The starting design was a nanobody (VHH) modelled against the N-terminal region of a beta-lactamase hydrolase-like protein phosphatase-like domain-containing protein from Betaproteobacteria. All structures and binding effects described here were inferred by computation, and none was observed experimentally.

Target sequence, possibly one domain of the protein: MSQFKPVEDHVFIGPQPSPDDLENARQLGIKTVIDFRLPCETASPNETLVKRFGLDYIPIPVDKALPLERQIDDLDSAMQNKQGPFLLHCATGARAALLLALSRARQNGWTVEQTFAQAQTMGFDLRASPAFSSFVNQVISANTRPADKLIAPEGT

Starting nanobody, numbered sequentially: QVQLQESGGGLVQAGGSLRLSCAASGSDGDVRLMGWYRQAPGKQRELVAHSFKGGGTNYADSVKGRFTISRDNAKNTVYLQMNSLKPEDTAVYYCNAYITSPGGRFKAYWGQGTQVTVSS

Folding the sequences together gives this model.
């Protein structure tokens, strides 16, 4: 049985896939694998292994202790520029859920609470990680500020 | 307990049409994905089509333009309209569903299969 969770249309999240899991991904019609592991976390699989199954491979390495907002941008770009369905994975799936939930939070204007609730529907309790919890707060706070706007508000 | 009930298989002449249906019953979970796979004798099981809860669909290249998947989320039922059938479409067609259980666990379920035979 596949360990991949269909968390939204065309998007699956899972732990690090075995070769058998990659064959299952191919049979599920997955076209692109996005891997959030650091290079030091794996003896395999890697780009060569994933491509043997006819799947595209995109690494977006994420340090669990220090996720970066640019990595959400990288996920958004990858999903815009590559064909789905997608498999998003790391060791357990938690980093994948973090970045996907925050991508959707920025797009939909979610609160911190809504962001955690959505990750929970994917099967991941982001509050259990102090680093992830802090990052969610940071990203949501930045999303509600017009910090980069050059046009001043109308005077009152 | 979850059960997937397929129907609509049978024998049809090349160029003909069939409509498969599959209802998922016995689940109190969220049915996120339903779809169809097929397996011909001596071949690997292959994806035919998926229908996601949000309305997204995905098709195997070999069936695009000929097959249409649809689903009724209220009835947890998926349909496969198969038009312009060819002898190479002959296979056992399996319904598949991915369901998130209330405890947050996720499970994949399979039907028993329904035979589709396309004669030339």
């Amino acid at each position: 049985m596949s360990q991949f969770k269909p968390v939204e249309d065309h998007v699956f999240i899972g732990p690090q896939p075995s070769p058998d899991d990659l064959e299952n991904a191919r049979q599920l019609g997955i076209k692109t694998v996005i891997d959030f592991r650091l290079p030091c976390e794996t003896a395999s699989p890697n780009e060569t292994l994933v491509k043997r199954f006819g799947l595209d491979y995109i690494p977006i390495p994420v340090d669990k202790a220090l996720p970066l907002e640019r990595q959400i941008d990288d996920l958004d770009s990858a999903m815009q520029n590559k064909q789905g369905p997608f498999l998003l994975h790391c060791a357990t799936g938690a980093r994948a859920a973090l970045l996907l939930a925050l991508s959707r939070a920025r797009q939909n204007g979610w609160t911190v609470e809504q962001t955690f609730a959505q990750a929970q529907t994917m099967g991941f309790d982001l509050r259990a990680s102090p680093a992830f919890s802090s990052f969610v707060n940071q990203v949501i706070s930045a999303n509600t500020r017009p910090a980069d706007k050059l046009i001043a508000p109308e005077g009152t | 307990q979850v059960q997937l009930q397929e129907s609509g298989g049978g024998l049809v002449q090349a160029g003909g049409s069939l409509r498969l249906s599959c209802a998922a019953s016995g689940s109190d979970g969220d049915v996120r994905l339903m779809g169809w796979y097929r397996q011909a004798p001596g071949k690997q099981r292959e994806l035919v089509a998926h229908s996601f809860k949000g309305g997204g669909t995905n098709y195997a290249d070999s069936v695009k333009g000929r097959f249409t998947i649809s689903r009724d989320n209220a009835k947890n039922t998926v349909y496969l309209q198969m038009n312009s059938l060819k002898p190479e479409d002959t296979a056992v067609y399996y319904c598949n569903a991915y369901i998130t259980s209330p405890g947050g666990r996720f499970k994949a379920y399979w039907g028993q299969g329904t035979q589709v035979t396309v004669s030339s």

The target's strand residue P6 met binder R32 and L33 (CDR1) and Y98 and F106 (CDR3). In CDR2, F52 lay against target D9, H10 and F12, while the backbone of G54, G55 and G56 hydrogen-bonded to D9. Binder H50 and Y98 touched the helical target residue L28, N58 touched P85, and framework W110 reached M1.

Each step was compared with the template, the best design up to that point. Swapped residues always belong to the binder, and their contact partners to the target.

## Step 1: F106Y

F106Y added a hydroxyl to the CDR3 ring that lay along target Q3, F4, K5 and P6. Computed binding went down, and the swap was dropped. Y106 kept only K5 and P6, perhaps because the hydroxyl shifted the ring.

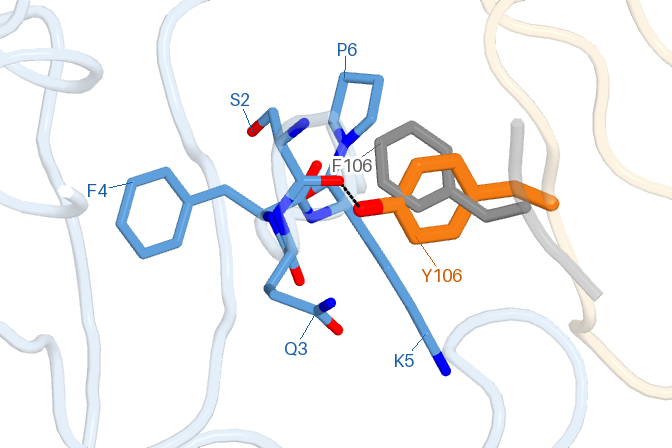
F106Y beside target Q3, F4, K5 and P6, with the old side chain gray, the new one orange and target residues blue. Each close-up shows one of several predicted models, with close polar atoms joined by dashes; the text goes by what most predictions agree on, which may be fewer bonds.

## Step 2: F52Y and F106W

F52Y altered the ring against target D9, H10 and F12, and F106W enlarged the one along Q3 to P6. The modelled interface improved, making this the template. Y52 kept its partners, and W106 covered K5 and P6. The backbone of binder T57 gained a hydrogen bond to H10, while L33 lost P6. Larger aromatic groups may have seated the loops better, but neither swap could be credited separately.

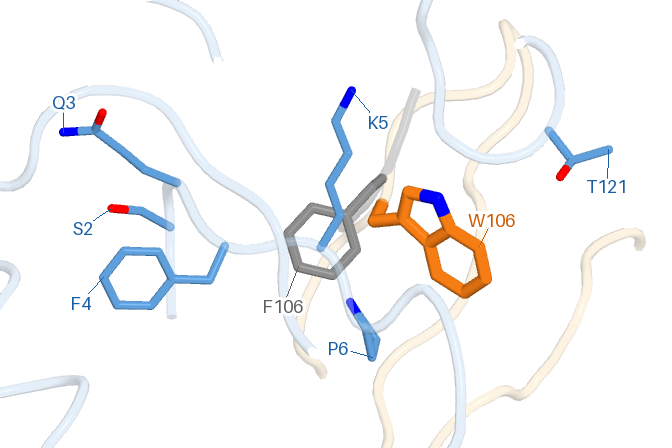
F106W with target residues S2 to P6 and T121.

## Step 3: R32F and Y52N

R32F replaced the CDR1 arginine resting on target P6, and Y52N removed the ring against D9, H10 and F12. The pair came out far behind in the prediction and was discarded. No reliable binding pose emerged. Asparagine probably could not cover the ring's surface, though losing the arginine may also have mattered.

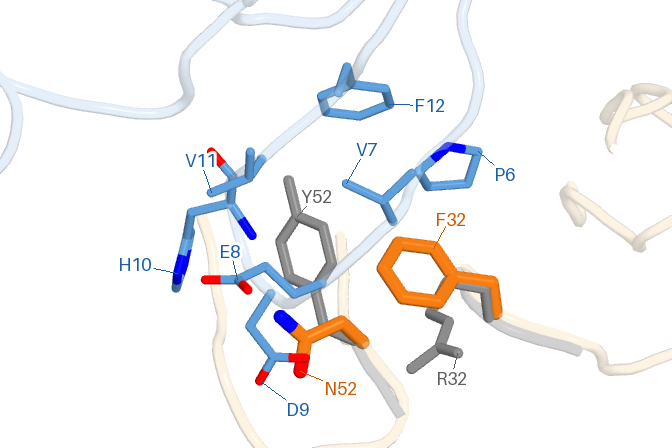
Y52N and R32F laid onto the template's pose, near target P6 to F12.

## Step 4: H50F, Y52T and N58D

These CDR2 swaps changed H50, which touched target L28, Y52, which lay on D9, H10 and F12, and N58, which met P85. The calculation strongly disfavored them, and the template stood. The nanobody could not be placed with confidence. Possible causes included the missing ring at 52 and a new negative charge near an acidic target loop.

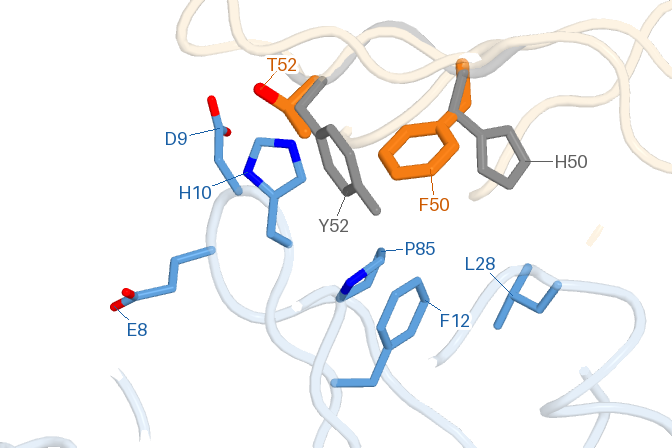
Y52T and H50F laid onto the template's pose, with target D9, H10, F12 and L28.

## Step 5: A108E

A108E put an acidic side chain at a CDR3 position with no stable target contact. Computed binding went up, and the swap was kept. E108 only grazed M1 and S2, while binder L33 regained P6. The glutamate may have reached polar groups at the target's N-terminus, although such light contact explained little.

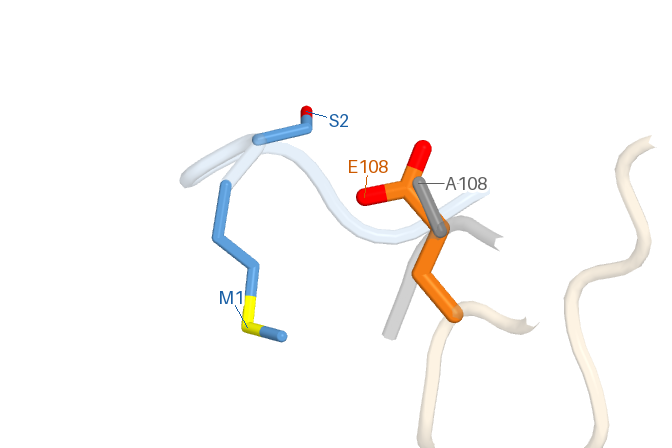
A108E beside target M1 and S2.

## Step 6: G54P, G55R and G104L

G54P and G55R replaced glycines whose backbone bonded to target D9, and G104L replaced a CDR3 glycine that brushed Q120 to G123. The modelled interface deteriorated sharply, so none was retained. The prediction gave no dependable pose. Proline lacks a backbone NH and restricts a turn, and either of the other side chains could have crowded the target.

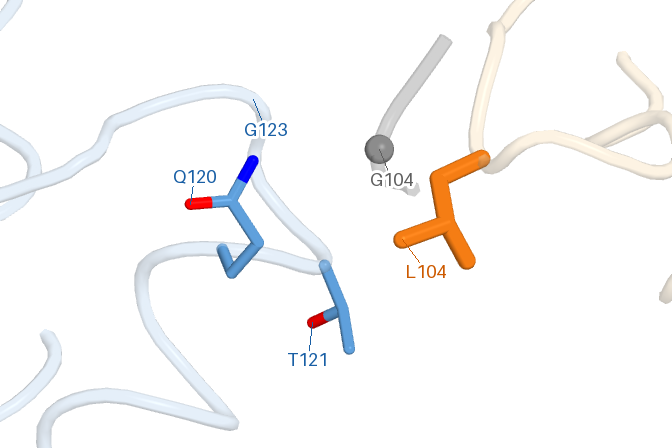
G104L laid onto the template's pose, near target Q120, T121 and G123.

## Step 7: Y98F

Y98F removed the hydroxyl from a CDR3 ring that, in this template, packed against target P6. The variant came out ahead in the prediction and became the template. F98 contacted S2, P6 and L28, suggesting that a nonpolar ring settled more easily into this largely hydrophobic patch.

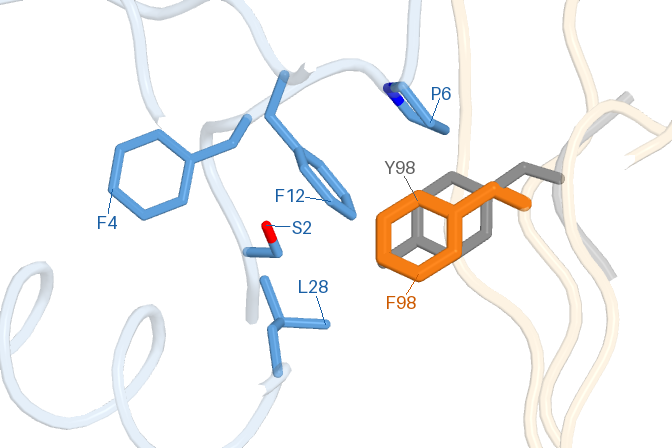
Y98F among target S2, F4, P6, F12 and L28.

## Step 8: K53R, T100E and E108K

K53R changed a residue that skimmed target D9, and T100E one that rested on K5. E108K reversed the charge of a side chain by now hydrogen-bonded to the S2 backbone. Computed binding went down, leaving the template unchanged.

E100 formed a salt bridge with K5, W106 picked up P6, and R53 still only skimmed D9. However, K108 lacked the hydrogen bond, and F98 lost S2. The losses at the N-terminus may have outweighed an exposed salt bridge.

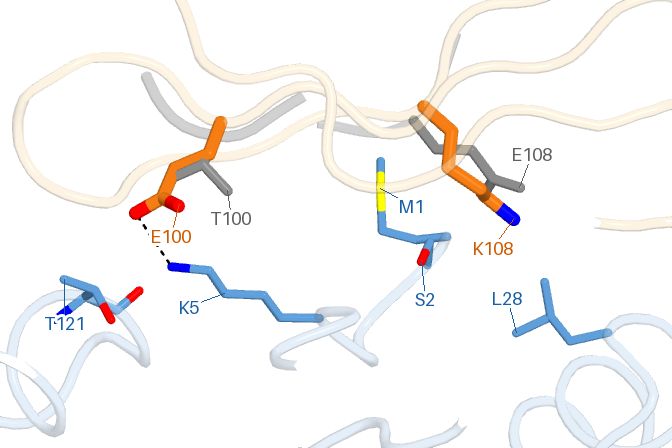
E108K and T100E with target M1, S2 and K5.

## Step 9: F98I

F98I put a branched aliphatic side chain in place of the ring touching target S2, P6 and L28. It was strongly disfavored by the calculation and was dropped. No convincing pose remained. Hydrophobicity alone seemed insufficient, and the site probably needed a ring's reach and flat face.

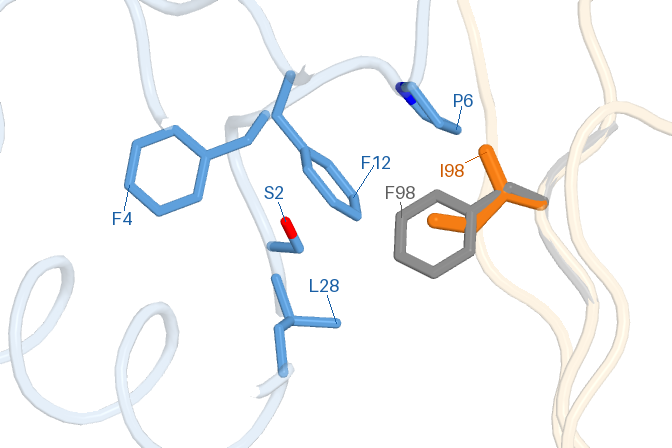
F98I laid onto the template's pose, among target S2, P6, F12 and L28.

## Step 10: R32N

R32N shortened and neutralized the CDR1 side chain lying against target P6. Computed binding went down steeply, and the arginine was retained. N32 still touched P6 and even hydrogen-bonded to its backbone, so the contacts did not explain the decline. Arginine's positive charge may have complemented nearby E8 and D9.

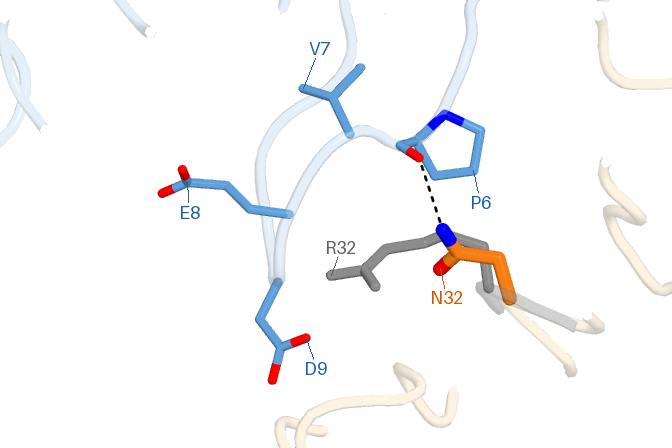
R32N beside target P6, V7, E8 and D9.

## Step 11: K53L

K53L removed a CDR2 positive charge that made only glancing contact with target D9. The variant came out about level in the prediction and was not adopted. L53 touched D9 just as lightly, suggesting that this side chain contributed little.

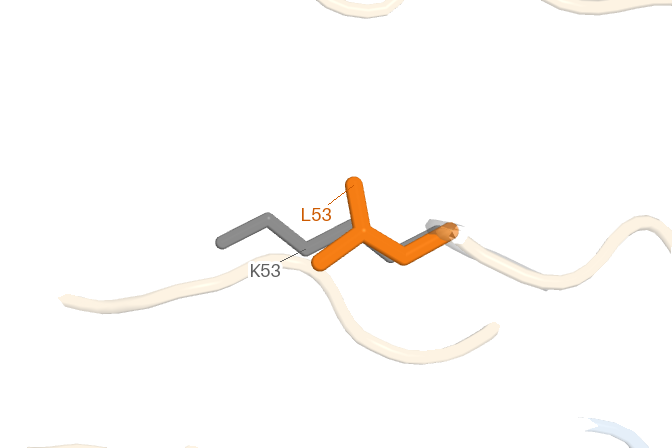
K53L, with no target residue close enough to be drawn.

## Step 12: R32Y and E108D

R32Y replaced the arginine on target P6, and E108D shortened the glutamate bonded to the S2 backbone. The modelled interface deteriorated severely, and both were discarded. The pose became too uncertain to assign contacts. Losing the arginine, already costly in step 10, could have been enough, so the effect of D108 stayed unresolved.

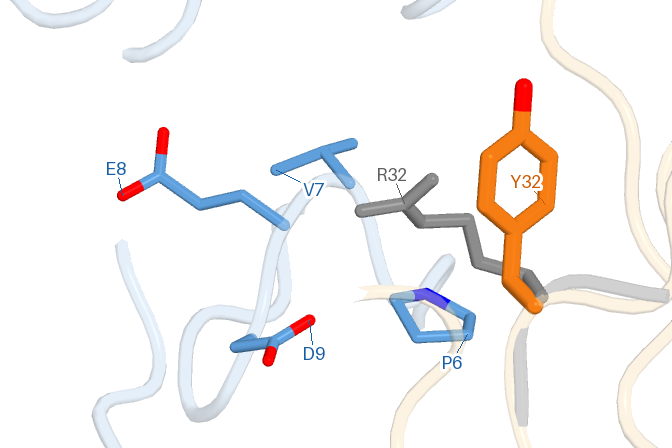
R32Y laid onto the template's pose, near target P6 to D9.

## Step 13: G29D, K53L and P102A

G29D in CDR1 and P102A in CDR3 changed residues with no lasting target contact, while K53L again replaced the lysine skimming D9. The calculation favored the combination, which became the template.

D29 stayed clear of the target, and L53 still skimmed D9. A102 brushed Q120 and T121, and the backbone of binder G103 gained a hydrogen bond to Q120. Removing proline may have let CDR3 relax toward that helix, though P102A was never tested alone.

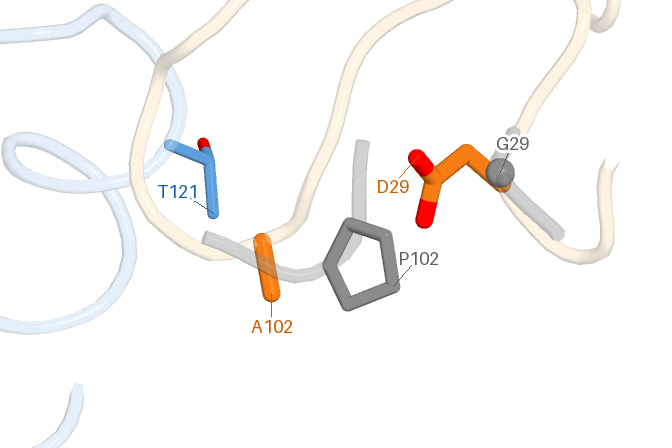
P102A and G29D, with the previous binder laid onto the new pose and target T121 drawn.

## Step 14: Y52H, G56S and S101Q

Y52H shrank the ring on target D9, H10 and F12, G56S replaced a glycine bonded to D9, and S101Q lengthened a residue grazing T121. Computed binding went down markedly, and the template stood. No trustworthy pose was found. The smaller ring or a less flexible turn may have disturbed the fit of CDR2.

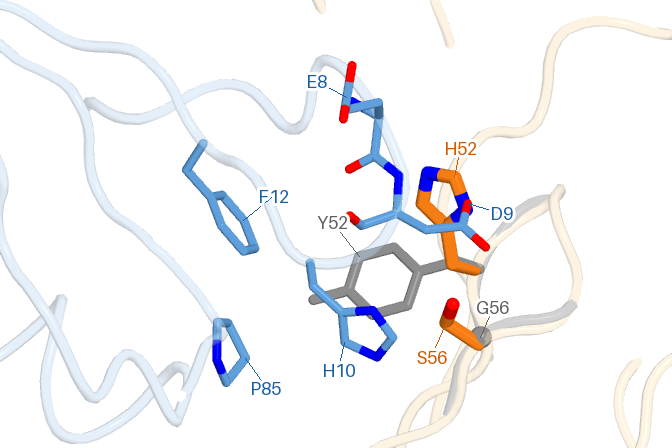
Y52H and G56S laid onto the template's pose, with target D9, H10, F12 and P85.

## Step 15: G54W, N58R and T100R

Bulky side chains replaced G54, bonded to target D9, N58, resting on P85, and T100, now in faint contact with P6. The variant finished far behind in the prediction and was set aside. Its placement was unreliable. Tryptophan may have distorted the glycine turn, and R100 may have been repelled by target K5.

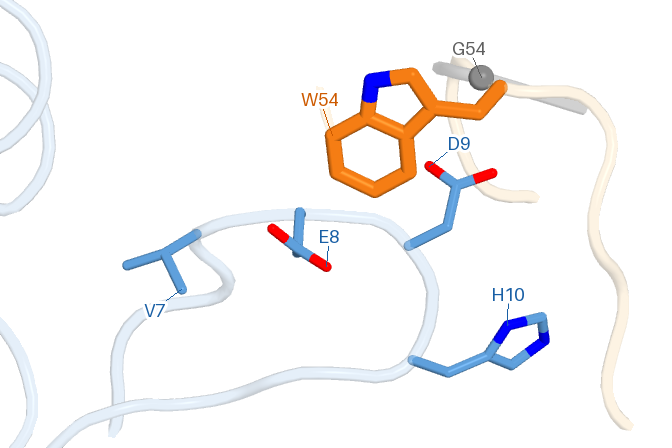
G54W laid onto the template's pose, near target V7 to H10.

## Step 16: G55N, T100A and W106K

G55N altered the turn bonded to target D9, T100A trimmed a residue grazing P6, and W106K removed the ring then lying along Q3, F4 and K5. The set was heavily disfavored by the calculation and was dropped. No well-defined complex resulted. Placing lysine rather than an aromatic face beside K5 was a plausible cause, as was the altered turn.

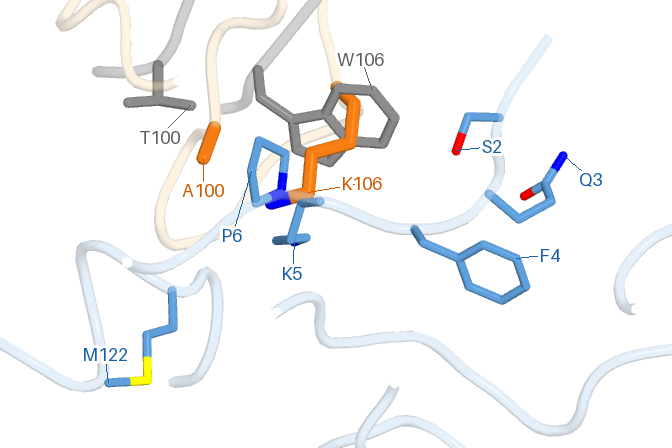
W106K and T100A laid onto the template's pose, with target S2 to P6 and M122.

## Step 17: G54T and T100L

G54T added a branched side chain to the turn bonded to target D9, and T100L enlarged the residue just reaching P6. The modelled interface deteriorated greatly, and neither swap was kept. The pose was again uncertain. Threonine may not have tolerated the glycine's backbone shape, although L100 could not be excluded as the cause.

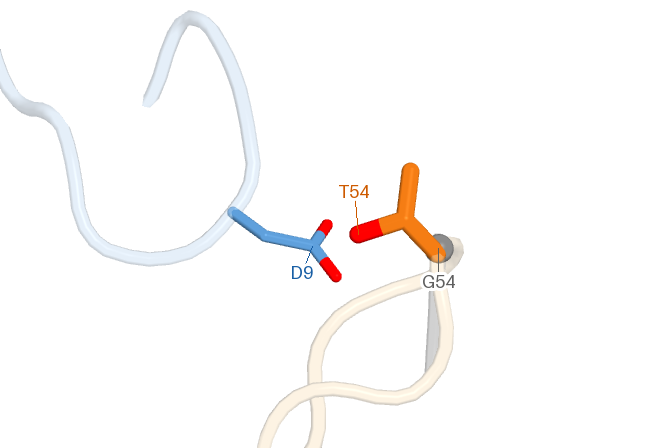
G54T laid onto the template's pose, beside target D9.

## The final design

The best design came from step 13 and carried G29D, F52Y, K53L, Y98F, P102A, F106W and A108E. It came out far ahead of the start in the prediction, with a confidently modelled interface.

Final sequence: QVQLQESGGGLVQAGGSLRLSCAASGSDDDVRLMGWYRQAPGKQRELVAHSYLGGGTNYADSVKGRFTISRDNAKNTVYLQMNSLKPEDTAVYYCNAFITSAGGRWKEYWGQGTQVTVSS

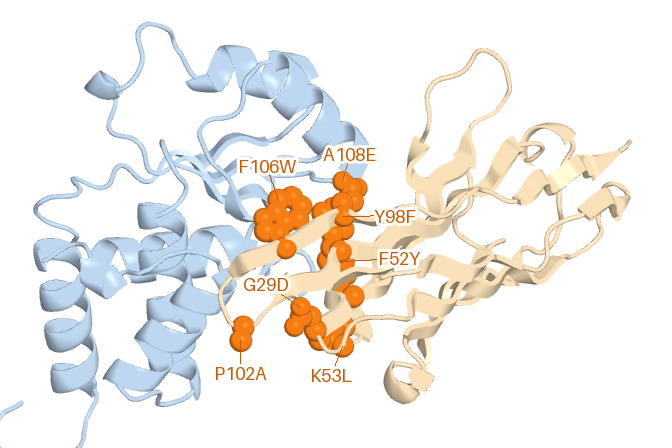
The final complex, with the target pale blue, the binder pale orange and side chains that differ from the start as orange spheres.

## What the target asks of a binder

The predictions favored aromatic coverage of the target's N-terminal region: phenylalanine at binder 98 against S2, P6 and L28, tryptophan at 106 along Q3 to K5, and tyrosine at 52 against D9, H10 and F12. The last two were introduced together. Arginine was preferred at 32 beside P6, and glutamate at 108 near the N-terminus. L33, H50 and N58 completed the packing, while position 53 accepted lysine or leucine.

The favored design also relied on its backbone, with G54 to G56 bonding to target D9, T57 to H10, and G103 and G104 to Q120. The calculations argued most directly against isoleucine at 98, asparagine at 32 and, less strongly, tyrosine at 106. Every variant that replaced a CDR2 turn glycine or put a smaller residue at 52 also fared far worse in the prediction, although each carried other swaps.